Side-chain replacements in a minibinder against a tick lipid-recognition protein

The target was an MD-2-related lipid-recognition domain-containing protein from hard ticks (Ixodidae). Its site was a largely hydrophobic surface formed by strands and their adjoining loops. All structures and binding effects described here were computed predictions rather than measurements.

Target sequence: MIRFAITVLLLGLALGQRRNIAYEDCGCNAKILSVEIEPCDSDPCVLKRGTTSKIHFTLIADQDSETASLSASIRMFLGFMMPIPGLESNLCKDIIQCPVVKGKTYTGVMEVAVPSFAPSMETSVQIKIVGDKGVSICTKSNVLIE

Starting binder sequence: GPEDEAEVKAKVRARLISLREEGDATEEEFDAIKARVDALDYLSPSFKRKVKADIRFFYGMYKAEKAQ

The two are predicted to dock like this:
């Protein structure tokens, strides 16, 4: 009984956890139904340098739009924001179906690489999605980079 | 006394932005900024380490952008 329970727990940890994240709204006009980071098993999420995380989102669109542009940035100790490299900024390419229709629900997955040269620090990540009529999503979330 | 932490942060930030705007900055120029921060003996090791980590990250990003 105890050995079986320990084995199941270890397998769960080995598979990684998917976790809803806390975020600050910095100008969302769309409605966020859910946003989750994988892997993440704590708050703040611990993001390991040299690995890739997945961001799963579900949201209700605020606008009709032919375009949907993603940007992500990280706050530096020196106080400025640095863009996160390697992101597919065009959500319409393979992440959501465009044109975007106001009031329709969209679900997608974004992959974010954590560069091996990133600093070890607790900081905030800002995610923005901008359509033809302006900002759709703006969120800030705390993360711990290791 | 000499420059405080806020002033050092502002000067380093401005220098990094200037190097990115020039577009032809070398690794040696980024290393020189780190060396000047290290030479400020009145600043804590922890503060210097955080500033240098930012310079390293900024250079990594700068290098990645130029490779495109």
């Amino acid at each position: 009984m105890i050995r079986f329970a320990i084995t199941v727990l270890l397998l769960g940890l080995a598979l990684g956890q998917r976790r809803n994240i806390a975020y600050e709204d910095c100008g969302c006009n769309a409605k966020i139904l859910s946003v989750e980071i994988e892997p993440c098993d704590s708050d703040p999420c611990v993001l390991k340098r040299g690995t890739t995380s997945k961001i799963h989102f579900t949201l209700i669109a605020d606008q009709d739009s032919e375009t949907a542009s993603l940007s992500a940035s990280i706050r530096m100790f020196l106080g400025f924001m640095m863009p996160i490299p390697g992101l597919e900024s065009n959500l319409c390419k393979d992440i959501i179906q465009c044109p975007v229709v106001k009031g329709k629900t969209y679900t997608g997955v974004m992959e974010v690489a954590v560069p091996s040269f990133a600093p070890s620090m607790e900081t905030s990540v800002q995610i923005k999605i901008v359509g033809d009529k302006g900002v759709s999503i703006c969120t800030k979330s705390n993360v711990l980079i290791e | 006394g000499p420059e405080d932490e806020a002033e050092v942060k502002a000067k380093v930030r401005a220098r990094l932005i200037s190097l990115r705007e020039e577009g032809d900055a070398t690794e040696e120029e980024f290393d020189a900024i780190k060396a000047r921060v290290d030479a400020l003996d009145y600043l804590s090791p922890s503060f210097k380490r955080k500033v240098k980590a930012d310079i390293r990250f900024f250079y990594g990003m700068y290098k990645a952008e130029k490779a495109q």

The binder, a 68-residue helical miniprotein, met the target through its first and third helices. From helix 1, K9, V12 and R13 reached the patch formed by target F77, L78 and F80. Along helix 3, F47, K50, V51 and D54 gathered around target F77, while F57, F58 and M61 covered a surface that included target M76, M82 and F117. Each candidate was made from the best design so far, called the reference, and compared with it.

Bearing K9→F/K50→I/V51→I/F57→N, the binder was predicted to bind much less strongly. Binder K9, K50 and V51 had all touched target F77, and F57 had lain against target I74, M76, M82 and the F117–P119 loop. Exchanging that ring for a small polar amide plausibly cost hydrophobic contact, but the candidate could not be placed reliably on the target, and no single replacement could be blamed.

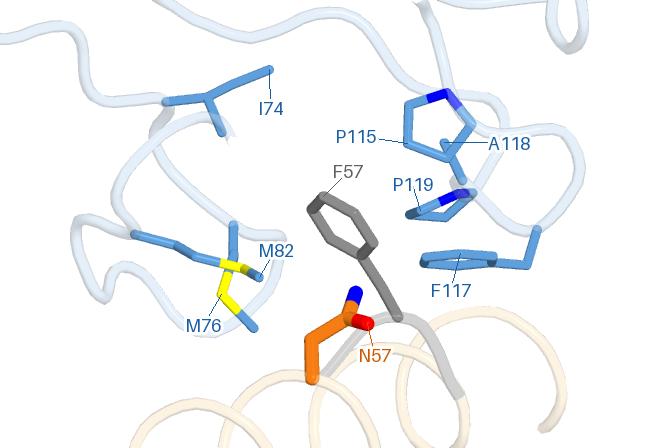
Binder F57→N beside target I74, M76, M82 and F117, with the old side chain in gray, the new in orange and target residues in blue. Each close-up shows one of several predicted models, with close polar atoms joined by dashes; the text counts only contacts that most of the models share.

The prediction for M61→L placed it above the reference. In helix 3, leucine kept methionine's contacts with target M82, P85 and F117 and added M76. Elsewhere, binder R13, R20 and A64 gained contact with target L78, M82 and P85, respectively. The branched, less flexible leucine probably fitted this nonpolar patch more snugly. This candidate became the reference.

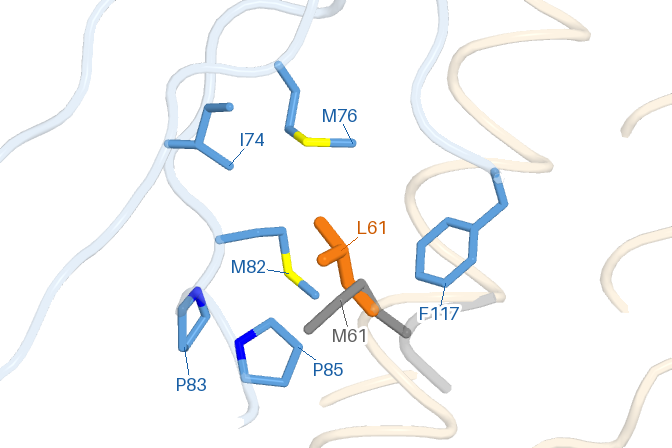
Binder M61→L among target M76, M82, P85 and F117.

With K11→D, the binder was expected to rank alongside the reference, which was retained. Neither side chain at this helix 1 position held a lasting contact with the target, which may explain why reversing the charge was tolerated. The hydrogen bond from binder K9 to the target F77 backbone disappeared without evident cost.

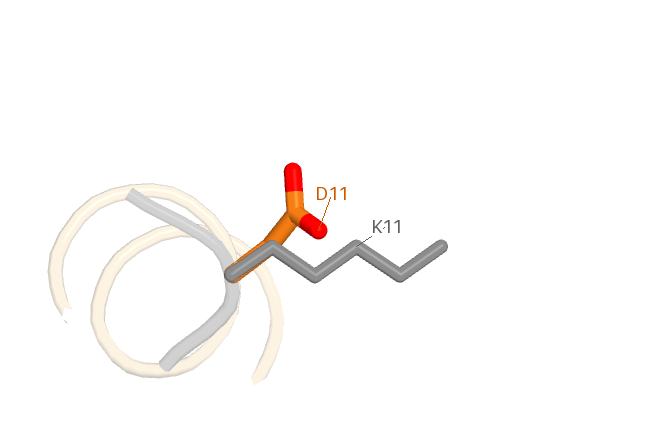
Binder K11→D, with no target residue near enough to draw.

Next came R36→E, for which predicted affinity was maintained. This charge reversal lay in helix 2, where neither residue engaged the target. Binder K9 again lost its hydrogen bond, and the replacement was not kept.

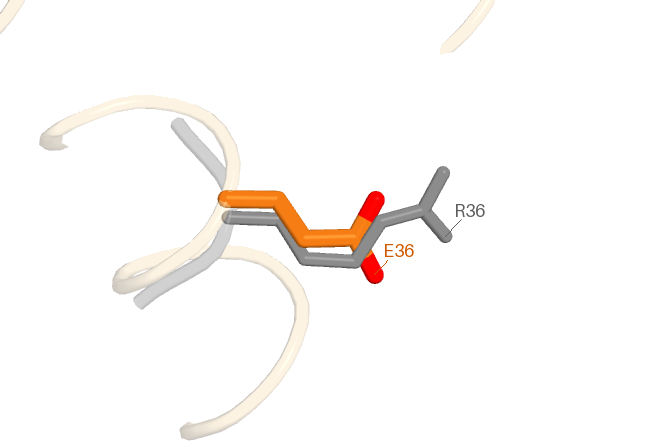
Binder R36→E, with no target residue within drawing range.

In the L16→V/R20→N/F57→Q/F58→M candidate, the modelled interaction was weakened. In helix 1, V16 still touched target F80, but N20 gave up arginine's contacts with target M82 and P83. In helix 3, Q57 lost target I74, A118 and P119, and M58 kept target F80 but not M82. The binder also shifted on the site. Together, these changes suggested that the larger side chains had helped to seat it.

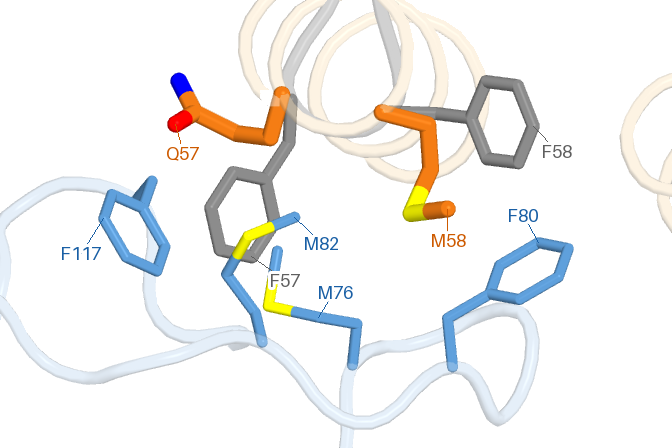
Binder F57→Q/F58→M near target M76, F80, M82 and F117, with the old binder superimposed on the new pose.

Carrying D54→M, the binder was predicted to bind far less strongly. In helix 3, D54 had hydrogen-bonded to the backbone of target F77 and L78. Methionine touched target M76, F77 and M121 but made neither bond, and binder R13 and V51 no longer rested against target L78. Even a hydrophobic loop exposes polar backbone groups, and added nonpolar contact apparently could not substitute for a carboxylate that paired with them.

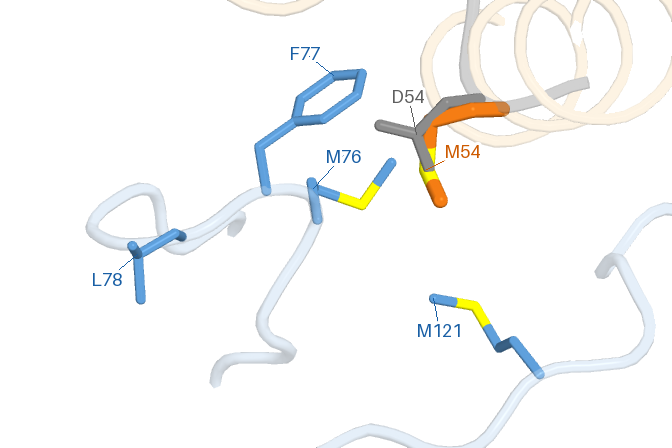
Binder D54→M beside target M76, F77, L78 and M121.

Modelling placed I17→L/F47→W/D54→W/F58→L far below the reference. Binder L17 retained target F80 and L58 added target M76, but W47 only grazed target F77. Like methionine, W54 reached target M121 while forfeiting the backbone hydrogen bonds, and target L78 lost contact with binder V12 and V51. Position 54 was thus the likeliest cause, although the other replacements could have contributed.

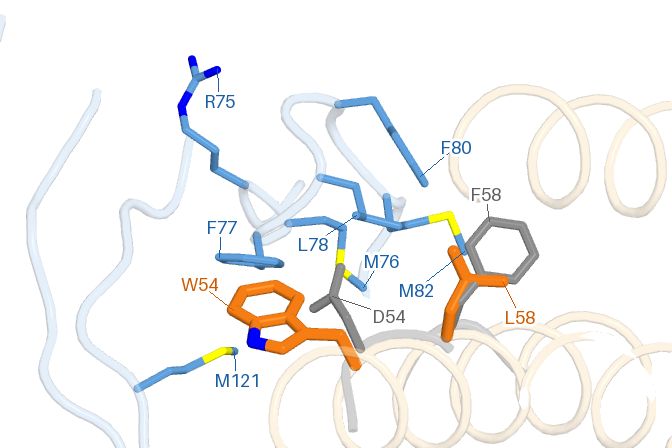
Binder D54→W/F58→L with target M76, F77, L78, F80, M82 and M121.

With F47→I, the binder was predicted to rank level with the reference, which stayed in place. The phenylalanine in helix 3 had rested against target F77, whereas isoleucine made no persistent contact. That pairing of aromatic rings therefore seemed dispensable.

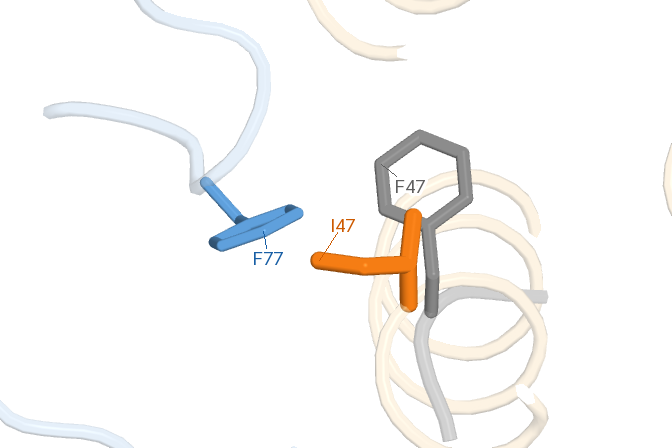
Binder F47→I near target F77.

For F47→Y/V51→F/Y62→Q/E65→K, all in helix 3, computed affinity worsened greatly. Binder Y47 and K9 both lost target F77, while F51 touched target L78 as valine had. Q62 and K65 gave up only glancing contacts with target M82 and P83. The bulkier F51 may have disturbed the fit around the target loop, but the contacts did not clearly explain so large a decline.

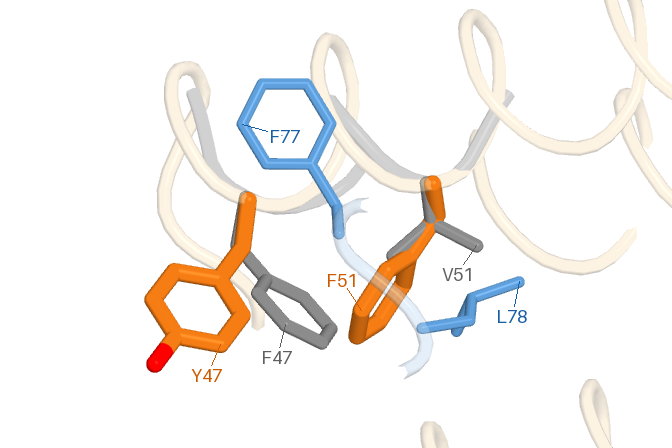
Binder F47→Y/V51→F beside target F77 and L78.

In the L16→T/V51→T/F57→V/F58→Y candidate, the predicted interaction was much weakened. Binder V57 reached only target F117, abandoning I74, M76, A118 and P119. T16, T51 and Y58 kept their target partners, but each brought a hydroxyl toward nonpolar side chains. Both the reduced coverage and the cost of removing water from polar groups may have mattered.

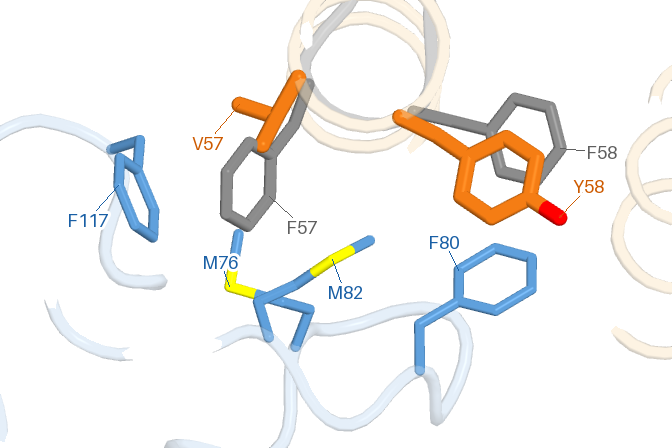
Binder F57→V/F58→Y near target M76, F80, M82 and F117, with the old binder overlaid on the new pose.

Bearing I17→L/F30→V/K52→I/A64→L, the binder was predicted to bind more strongly. Late in helix 3, A64 had touched only target P85; leucine also reached target F117, and binder Q68 gained a hydrogen bond to the target G86 backbone. L17 in helix 1 stayed against target F80, while positions 30 and 52, in helices 2 and 3, made no regular contact before or after. Wider hydrophobic coverage by L64 was a reasonable explanation, though it was not tested alone. All four replacements entered the new reference.

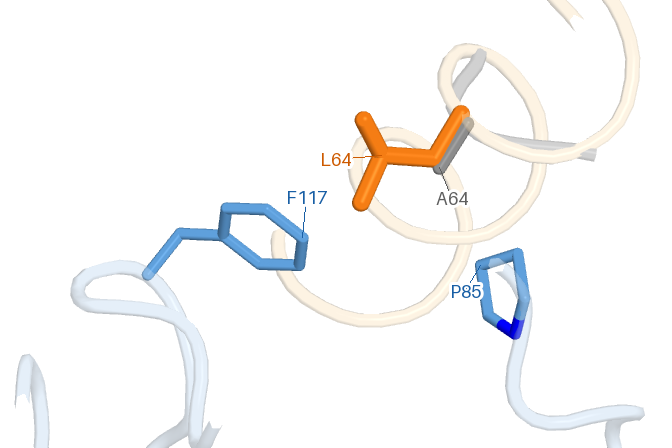
Binder A64→L beside target P85 and F117.

The calculation for K9→V/L16→W/F57→L/L64→F put it far below this reference. Binder V9 lost target F77, and L57 exchanged target I74 for M121, while W16 and F64 kept their predecessors' partners. Binder V12 parted from target L78, and R20 from target M82 and P83. New contacts with target P119 and M76 apparently did not compensate, suggesting that shape mattered as well as hydrophobicity.

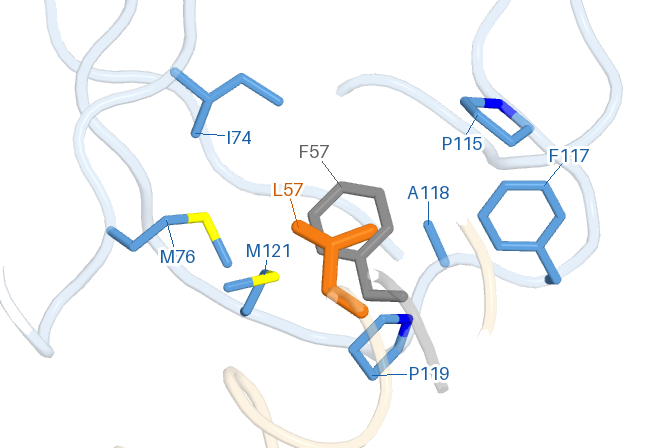
Binder F57→L among target I74, M76, F117, P119 and M121.

With L61→Q, the binder was expected to rank below the reference. Glutamine still met target M82 and P85 but lost M76 and F117, and binder F58 lost target F80. Taken with the earlier comparison to methionine, this implied that position 61 preferred a compact nonpolar side chain, probably because its surroundings offered an amide little to bond with.

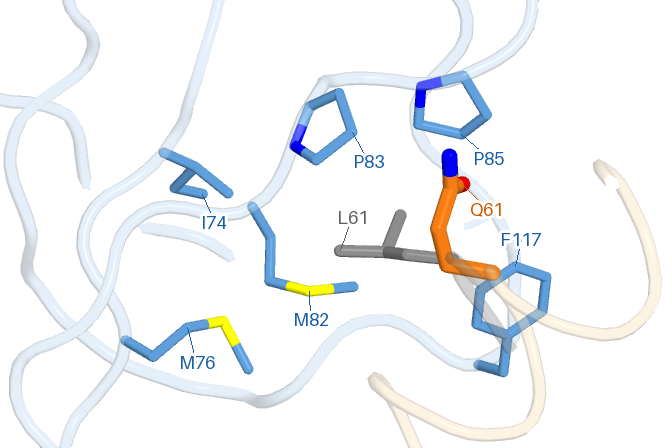
Binder L61→Q among target M76, M82, P85 and F117.

After F47→M, predicted affinity was essentially unchanged, and the reference stood. Methionine preserved the contact with target F77, although the hydrogen bond from binder K9 lapsed. As with isoleucine, position 47 appeared not to need a ring.

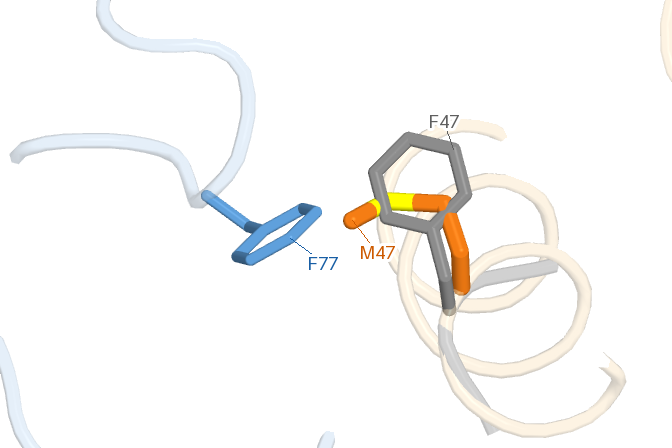
Binder F47→M near target F77.

In the E7→A/R20→Y/D54→N/G60→E candidate, the computed interaction was weakened. Position 7 in helix 1 remained clear of the target, Y20 kept target M82 and P83, and E60 in helix 3 leaned on target F117, which glycine had only brushed. N54 held the hydrogen bond to target F77 but lost the one to L78, along with contact with M76. The neutral amide may have been an incomplete substitute for the carboxylate, though a new charge beside target F117 could also have hurt.

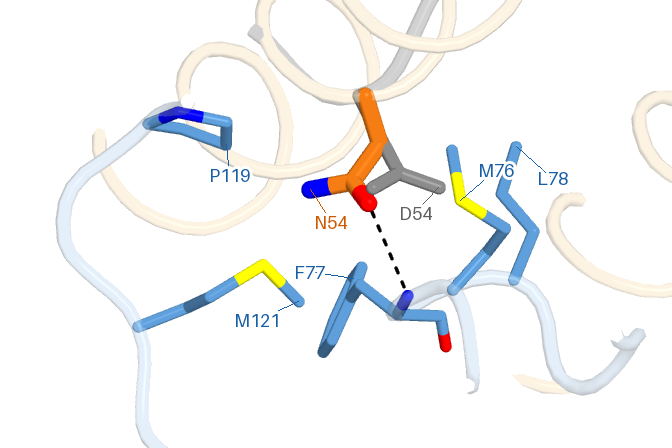
Binder D54→N beside target M76, F77 and L78.

Carrying R13→K, the binder was predicted to bind about as strongly as before. Lysine in helix 1 stayed against target F80 but lost arginine's contact with target L78, including the backbone hydrogen bond. That bond seemed to contribute little, and the reference was left as it was.

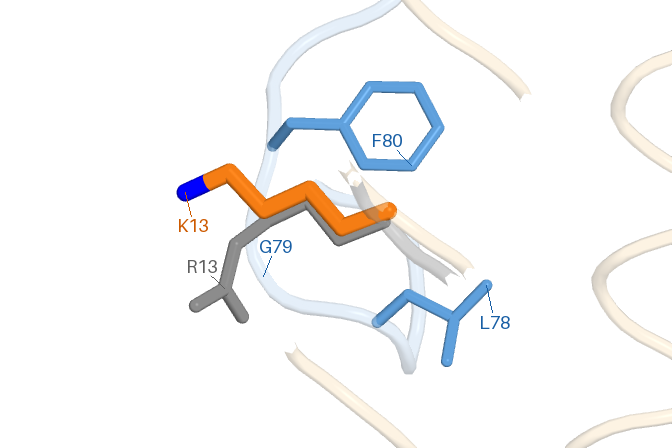
Binder R13→K beside target L78, G79 and F80.

Modelling of V12→Q/A53→T/F58→Y/L61→N placed it far below the reference. Binder Q12 still touched target L78, and position 53 remained marginal, but Y58 lost target M82, and N61 left target M76, P85 and F117 while gaining P83. The binder moved on the site, and its R20 lost target M82 and P83. Polar groups on a hydrophobic face were a likely shared cause, consistent with L61→Q.

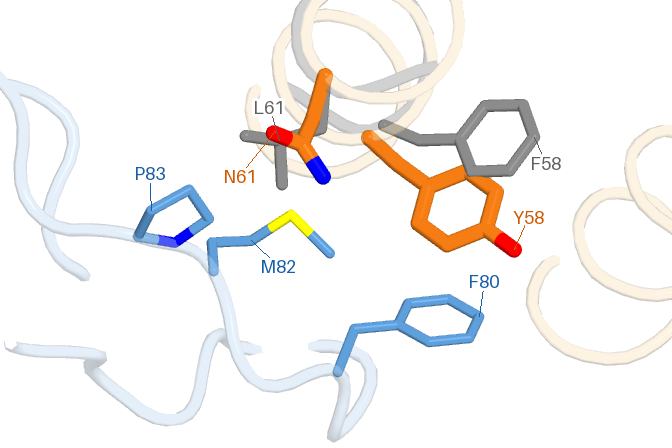
Binder F58→Y/L61→N near target F80, M82 and P83, with the old binder superimposed on the new pose.

The best design overall carried I17→L/F30→V/K52→I/M61→L/A64→L. It was predicted to bind far better than the starting design, and its interface was modelled with confidence.

Final binder sequence: GPEDEAEVKAKVRARLLSLREEGDATEEEVDAIKARVDALDYLSPSFKRKVIADIRFFYGLYKLEKAQ

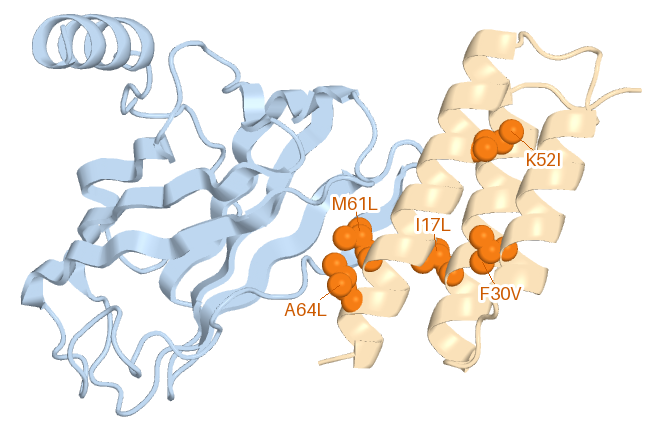
The final complex, with the target in pale blue, the binder in pale orange and side chains that differ from the start as orange spheres.

The predictions favored a hydrophobic face on binder helix 3, anchored by an aspartate at position 54 that hydrogen-bonded to the backbone of target F77 and L78. They favored leucine at position 61, against target M76, M82, P85 and F117, and probably leucine at 64 to extend that surface. Phenylalanines at 57 and 58, covering the target F117 loop and target F80 and M82, also appeared preferable, although they were only ever replaced alongside other residues. Helix 1 supported this face with V12, L16, L17 and R20, whereas F47→I, F47→M, R13→K and charge reversals at 11 and 36 were tolerated. The predictions argued against trading D54 for hydrophobic bulk or placing a polar amide at 61 and, less directly, against shrinking F57 or putting a large ring at 51.